The target was a ferrous iron transporter FeoA-like domain-containing protein from the Cyanobacteriota/Melainabacteria group.

Target sequence: MLANTGFLNQMLVAGTAQTIDHFPEGTVVEVHAIRGDRQLCKRIESMGLIPGKQVKVLKNRGRGLLLKCENTRLALRLSPAFVLEAVLPDS

Starting binder, an 83-residue minibinder: NEEEISEEDKELIKEFLEKIKELFKAEGIEVYENEDNVVIIIKLKKMSGKEKEELYEIIMDLLDKIGSPIIIQIIFKEEEEEQ

The predicted pose of the binder on its target:
């Protein structure tokens, strides 16, 4: 029953997730968790930003982030009501 | 505060979308205006790295000004592999 959580379990055991705005531009990170407003979270997941997915931080201006995920770009304005956590892939 | 989308934020979004349509000739734009957030999906043709950087600056300028939670997804049309 735990096979479906393999990558997340490894990241959870190996290190500490941080909010995605902690990662500088150019960093490839792995999505750990998406929490907050349910409608917003489901929208982001439908865009391919799901736990285990690797994305690159293209722009980081603190409140504003731009992420690269394959052929899409995801621009986010961060707020306390929406939490996107990530880990380094091998930390 | 994140309770409702301000009229100022709605105007910023409108101006942003007009600029995107004018400068990049967007192929499709979907806007989902919820009670306290906005989701925008923009489909664009393939473009150069220079054009992408211009697009990114326009997007980041909106993010710097807007107070409401917002998600903007840009989907670039890529050369499709064979069917």

The site comprised a helical face (L40, R43, I44, M47), a strand running through T72 to R77, and a neighboring basic patch (K59, R61). The binder paired its third strand with that target strand and laid its second helix over the patch. All structures and binding changes were computed, and none was confirmed by measurement. Each variant was built on the template, the best design so far, and compared with it.

E2R+V39A+D61F+I75L was predicted to bind about as well as the template and was not kept. The smaller A39 still rested against target R43. Binder positions 61 and 64 both lost their salt bridges to target R61, suggesting that these exposed pairs contributed little.

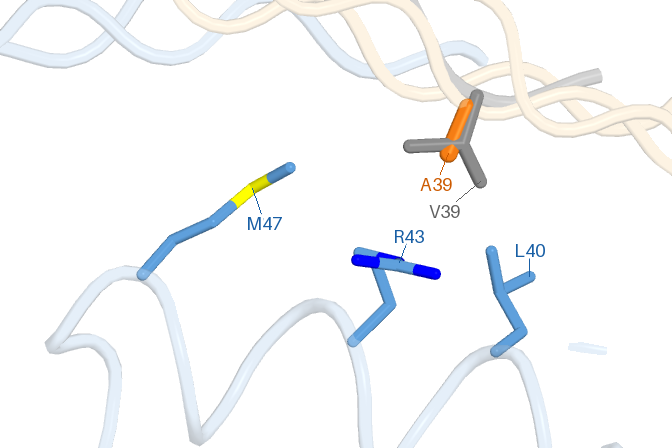
V39A beside target L40, R43 and M47, with the old side chain gray, the new one orange and target residues blue. Dashes in these pictures mark polar contacts in a single prediction; a bond that most other predictions lack is treated as absent in the text.

The predicted change in binding for E2V+Y32R+G67S+I72F was a decrease. F72 added packing on target A75, but S67 lost a backbone hydrogen bond to target R77, and the binder's strand lost its bonds to target T72. Y32R replaced a ring lying against target R43 with a like charge, which probably suited that spot poorly.

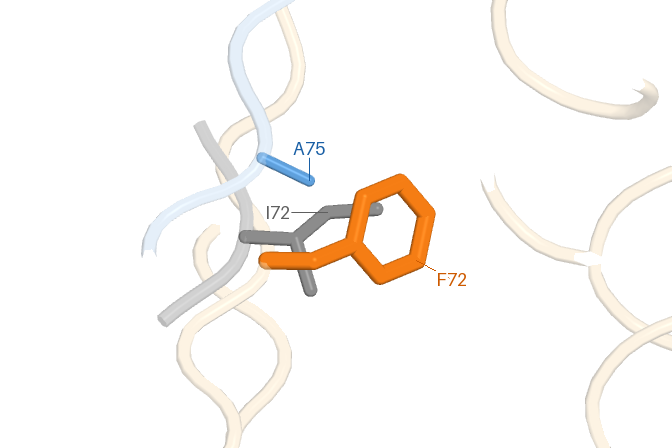
I72F beside target A75.

With L44F+I66F+I71V+Q83V, predicted binding came out stronger, and this variant became the template. V71, on the third strand, kept isoleucine's hydrophobic contacts with target L40, I44, M47 and L76. F66 kept a backbone bond to target R77 but no longer packed on it, while positions 44 and 83 made no steady contact. The contacts did not explain the gain.

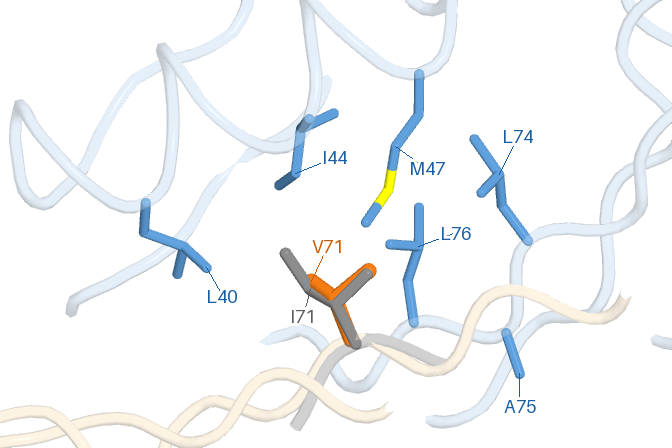
I71V among target L40, I44, M47 and L76.

When Y56Q+F66D+G67W+V71F was modeled, the complex was greatly destabilized. F71 left the hydrophobic patch that valine had occupied and lay against target S79 and F82, probably because the ring did not fit. Q56 still hydrogen-bonded to target R73 but lost tyrosine's packing on target K59, and both loop edits gave up backbone bonds to target R77.

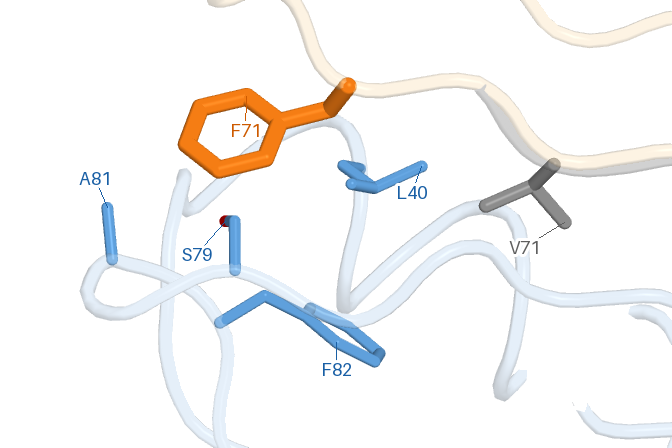
V71F near target L40, S79 and F82, with the old binder laid onto the new pose.

E57D+F66Y+I70T+V71Y was predicted to bind far worse, and the pose shifted. Y71 reached target L40 and F82 but lost I44, M47 and L76, again suggesting that an aromatic ring was too bulky there. On the helix, the shorter D57 no longer formed a salt bridge with target R61.

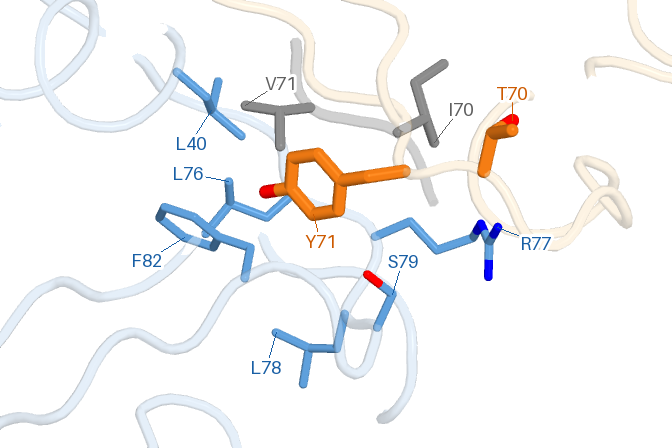
V71Y and I70T near target L40, L76, R77 and F82, with the old binder laid onto the new pose.

For E57Y+P69Y+F76T, computed binding decreased. Y69, in the loop before the third strand, gained a hydrogen bond to target S79 and packed on target S79, A81 and F82. These gains apparently did not offset the losses, which included F76's ring against target R73 and E57's salt bridge to target R61.

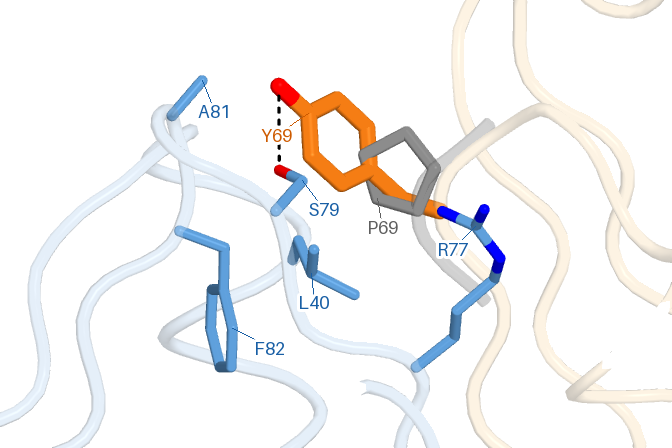
P69Y beside target S79, A81 and F82.

With K52M+E53T+E57Y+I72M, predicted binding came out much weaker. M52 removed a positive charge near target R73, but the other helix edits removed the salt bridges to target K59 and R61, likely a poor trade against so basic a surface. M72 preserved the backbone pairing with target A75.

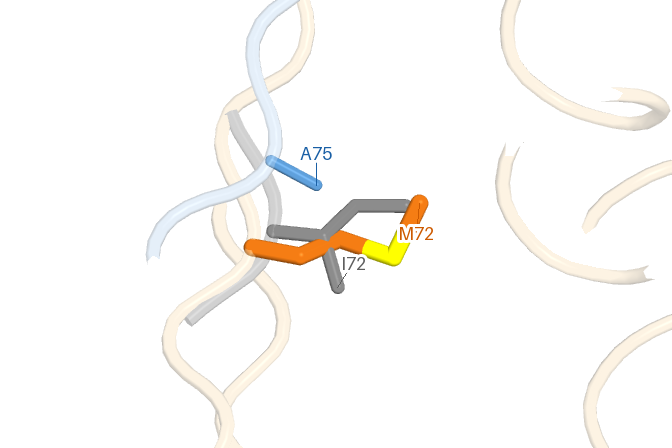
I72M beside target A75.

Modeling E53L+V71T+I74E greatly destabilized the complex. Threonine is about the size of valine, yet T71 retained only target L76, suggesting that the patch needed nonpolar character as well as fit. E74 formed no salt bridge with target R73 and lost a backbone bond to target T72, while L53 could not pair with target K59.

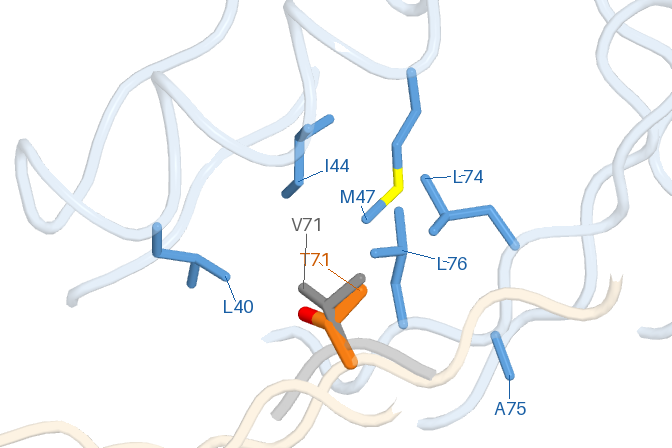
V71T among target L40, I44, M47 and L76.

E57K+M60V+P69A was predicted to bind worse. Methionine at helix position 60 had stretched across target K59, R61, G64 and L65, whereas the short, branched valine reached only K59 and R61. K57 replaced the acidic partner of target R61 with a like charge.

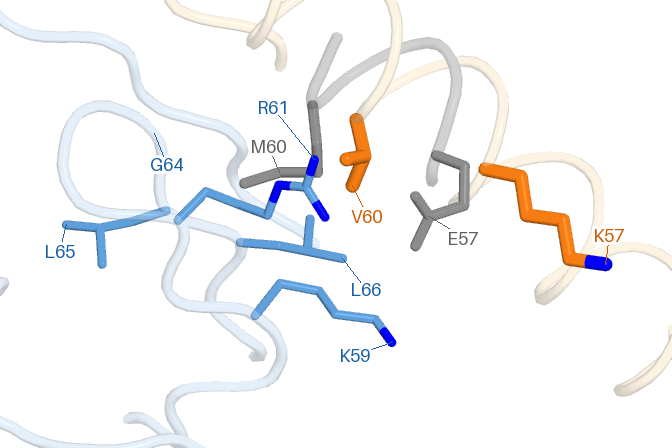
M60V and E57K near target K59, R61, G64 and L65.

The predicted change for E53D+S68D+I70F+V83Q was a large decrease. D53 kept its charge but, being shorter, lost the salt bridge to target K59. D68 lost a backbone bond to target R77, while F70 kept its strand pairing with that residue. These modest changes did not account for the size of the drop.

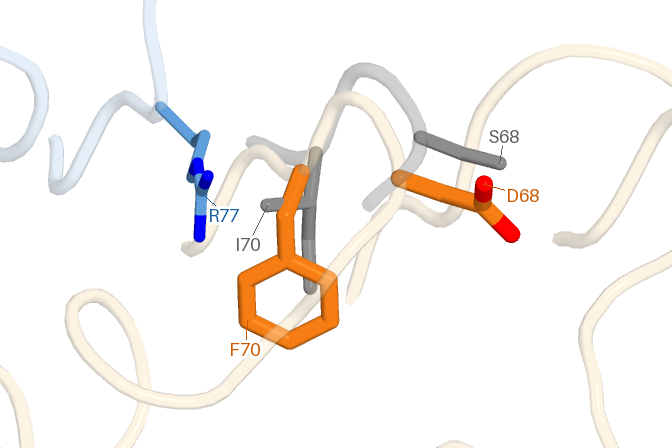
I70F and S68D beside target R77.

With N37D+D64T+I72Y+Q73N, modeled binding came out weaker and the pose shifted. Binder D37 gained a salt bridge to target R43, but Y72 paired with target R77 instead of A75, suggesting that the strand had slipped. N73 touched target L76 and lost glutamine's contacts with target M47, T72 and L74.

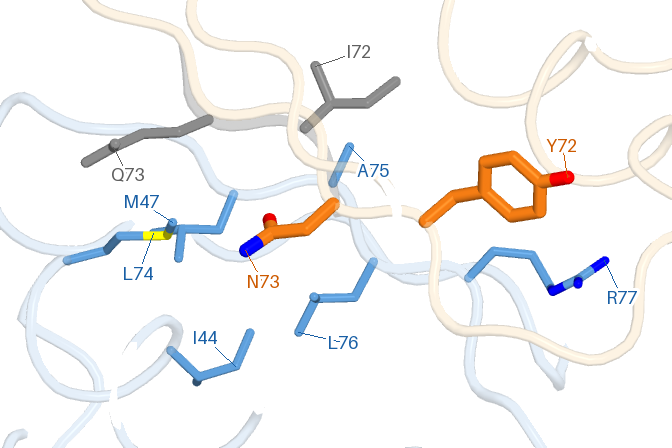
Q73N and I72Y near target M47, L74, A75, L76 and R77, with the old binder laid onto the new pose.

When I41M+Y56M+M60D+F76E was modeled, the complex was strongly destabilized. D60 formed a salt bridge with target R61 but gave up most of methionine's packing, and neighboring binder acids lost their bridges. M56 lacked tyrosine's hydroxyl for bonding to target R73, and E76 lost the ring contact with that arginine. M41 still touched target M47. Added charge seemed a poor substitute for packing.

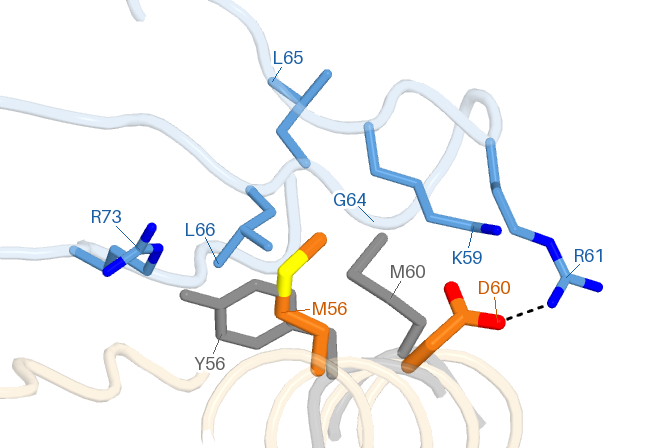
M60D and Y56M near target K59, R61, L66 and R73.

N37H+I72T+F76P+E79R was predicted to bind worse. H37 added contact with target Q39, and binder T72 kept its pairing with target A75. Target R73, however, lost both the packing from F76 and a salt bridge from E79. Proline also lacks a backbone NH and may have disturbed the strand.

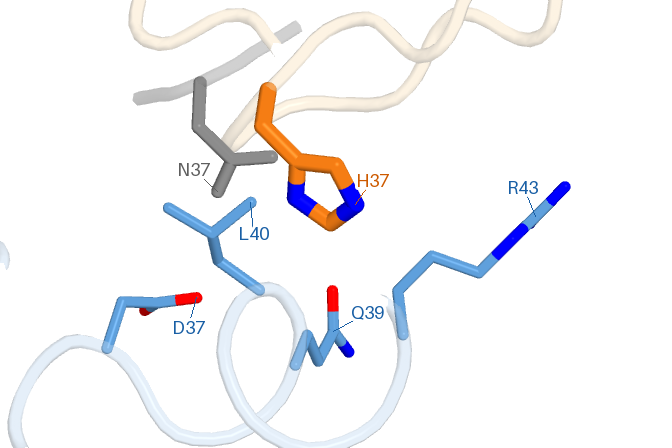
N37H near target D37, Q39, L40 and R43.

For D36W+N37L+K52R+L63G, the computed change in binding was a decrease. W36 replaced a like charge near target D37 with packing on target D37 and L40, while R52 remained a like charge near target R73. G63 removed the leucine lying against target G64, A75 and L76, probably leaving a gap and loosening the helix.

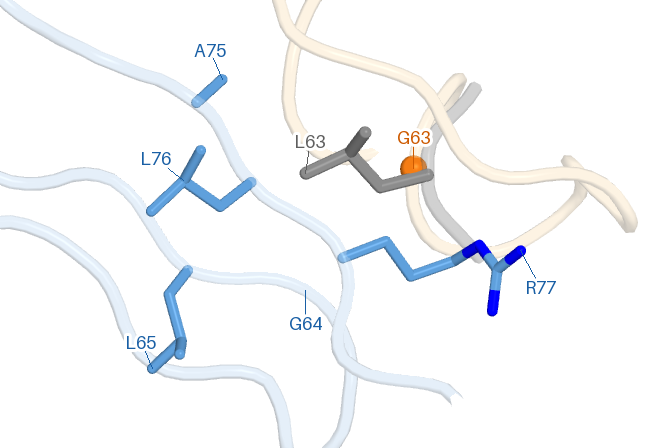
L63G near target G64, A75, L76 and R77.

With E53D+E57F+S68E, predicted binding came out weaker. Aspartate at 53 again failed to bridge to target K59, and F57 only grazed target R61, so the helix lost charge pairing without gaining packing. E68 formed no salt bridge with nearby target R77.

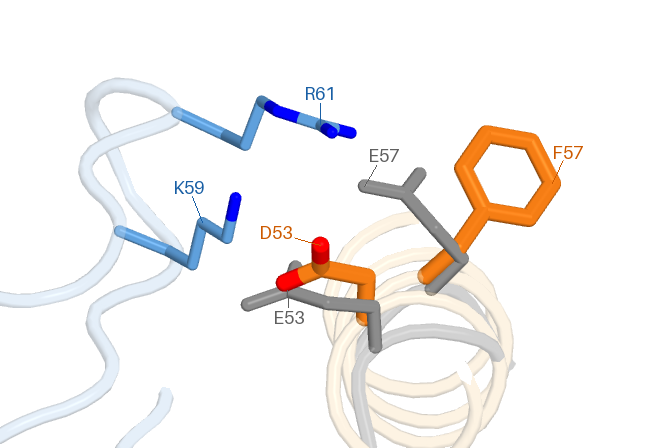
E57F and E53D beside target K59 and R61.

Modeling E53G+M60L+F66N destabilized the complex. Like valine, L60 touched target K59 and R61 but missed G64 and L65, suggesting that methionine's unbranched reach mattered beyond hydrophobicity alone. G53 lost the salt bridge to target K59, while N66 kept the backbone bond to target R77.

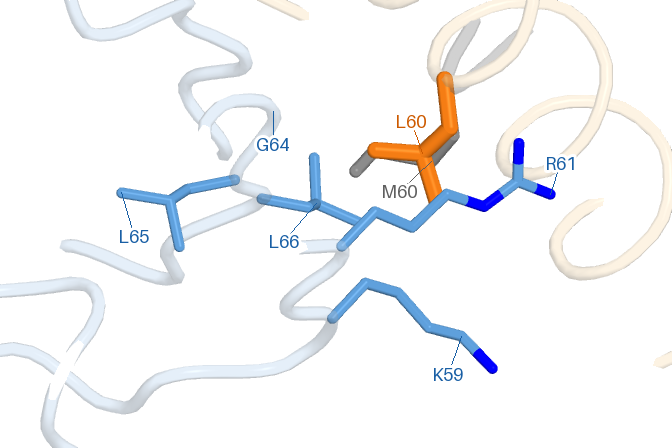
M60L near target K59, R61, G64 and L65.

E57W+F66Y+S68R was predicted to bind worse. W57 packed on target R61, but the salt bridges to that arginine from binder positions 57, 61 and 64 all disappeared. Y66 kept its backbone bond to target R77, whereas R68 lost its own and brought a like charge nearby.

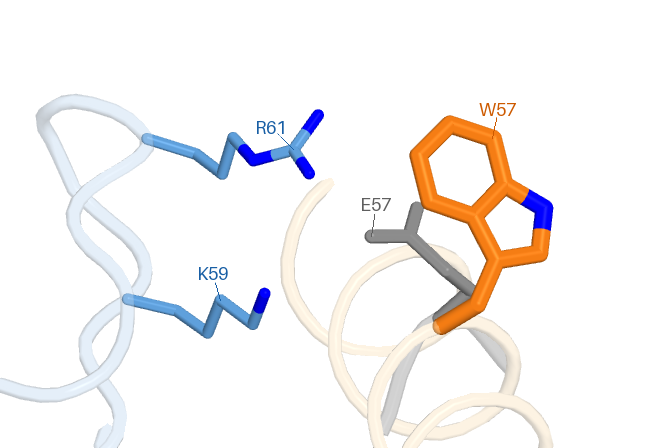
E57W beside target K59 and R61.

The predicted change for D36N+L63W+E79K+E82F was a large decrease. W63 kept leucine's contacts and added packing and a backbone bond to target R77, but binder M60 lost target G64 and L65, possibly crowded out by the indole. N36 removed a like charge near target D37, while K79 gave up the salt bridge to target R73.

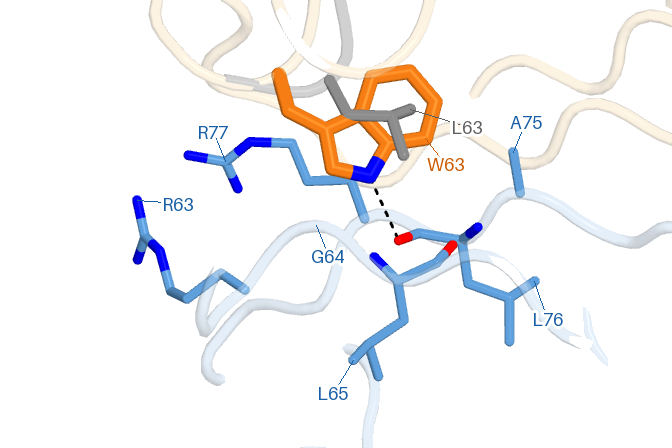
L63W near target G64, L65, A75, L76 and R77.

With I70L+I74L+E82N, predicted binding came out stronger, and this variant became the template. L70 kept its strand pairing and added packing on target R77, while binder L74 preserved isoleucine's contacts with target T72 and R73. N82 made no steady contact. Binder P69 and V71 gained packing on target F82, which may have outweighed the loss of backbone bonds from G67 and S68 to target R77. No single edit could be credited.

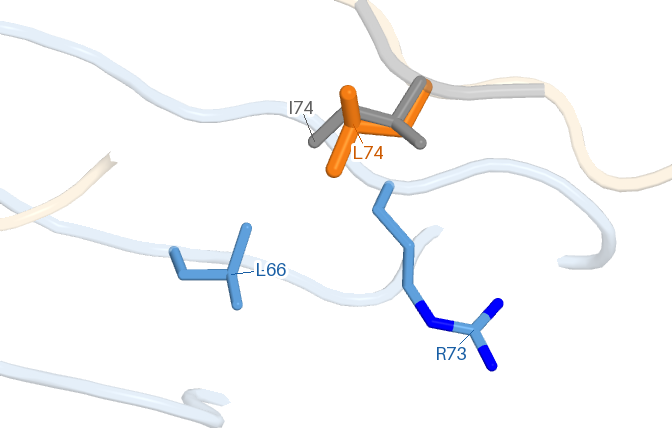
I74L beside target L66 and R73.

This was the best design overall, with a confidently predicted interface and better predicted binding than the start. It carried L44F+I66F+I70L+I71V+I74L+E82N+Q83V.

Final sequence: NEEEISEEDKELIKEFLEKIKELFKAEGIEVYENEDNVVIIIKFKKMSGKEKEELYEIIMDLLDKFGSPLVIQLIFKEEEENV

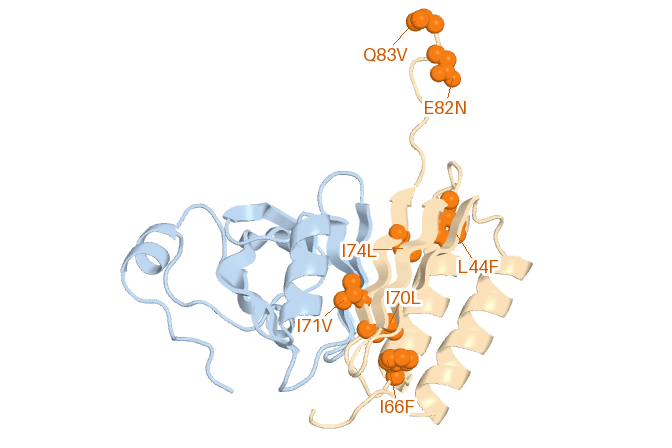
The final complex, with the target pale blue, the binder pale orange and side chains that differ from the start as orange spheres.

The predictions favored a binder strand paired in register with target R73, A75 and R77, with aliphatic side chains at binder positions 70, 72 and 74. Position 71 suited valine or isoleucine against target I44, M47 and L76, and every variant with an aromatic or polar residue there fared far worse. Q73 supplied a hydrogen bond to target T72, and F76 a ring against target R73. Binder Y32, V39 and I41 covered R43 and M47 on the target helix.

On the binder helix, the predictions favored Y56 for packing and hydrogen bonding, a long, flexible M60, a medium-sized L63, and glutamate at 53 to reach target K59. Every variant that replaced E57 also lost ground, although the final design had no salt bridge to target R61, so that pairing did not appear essential. Since edits always came in groups, these preferences remained inferences. The main things to avoid were extra bulk at 63 or 71, shorter or branched side chains at 60, stripping the acids from the helix, and trading established packing for a new charge pair.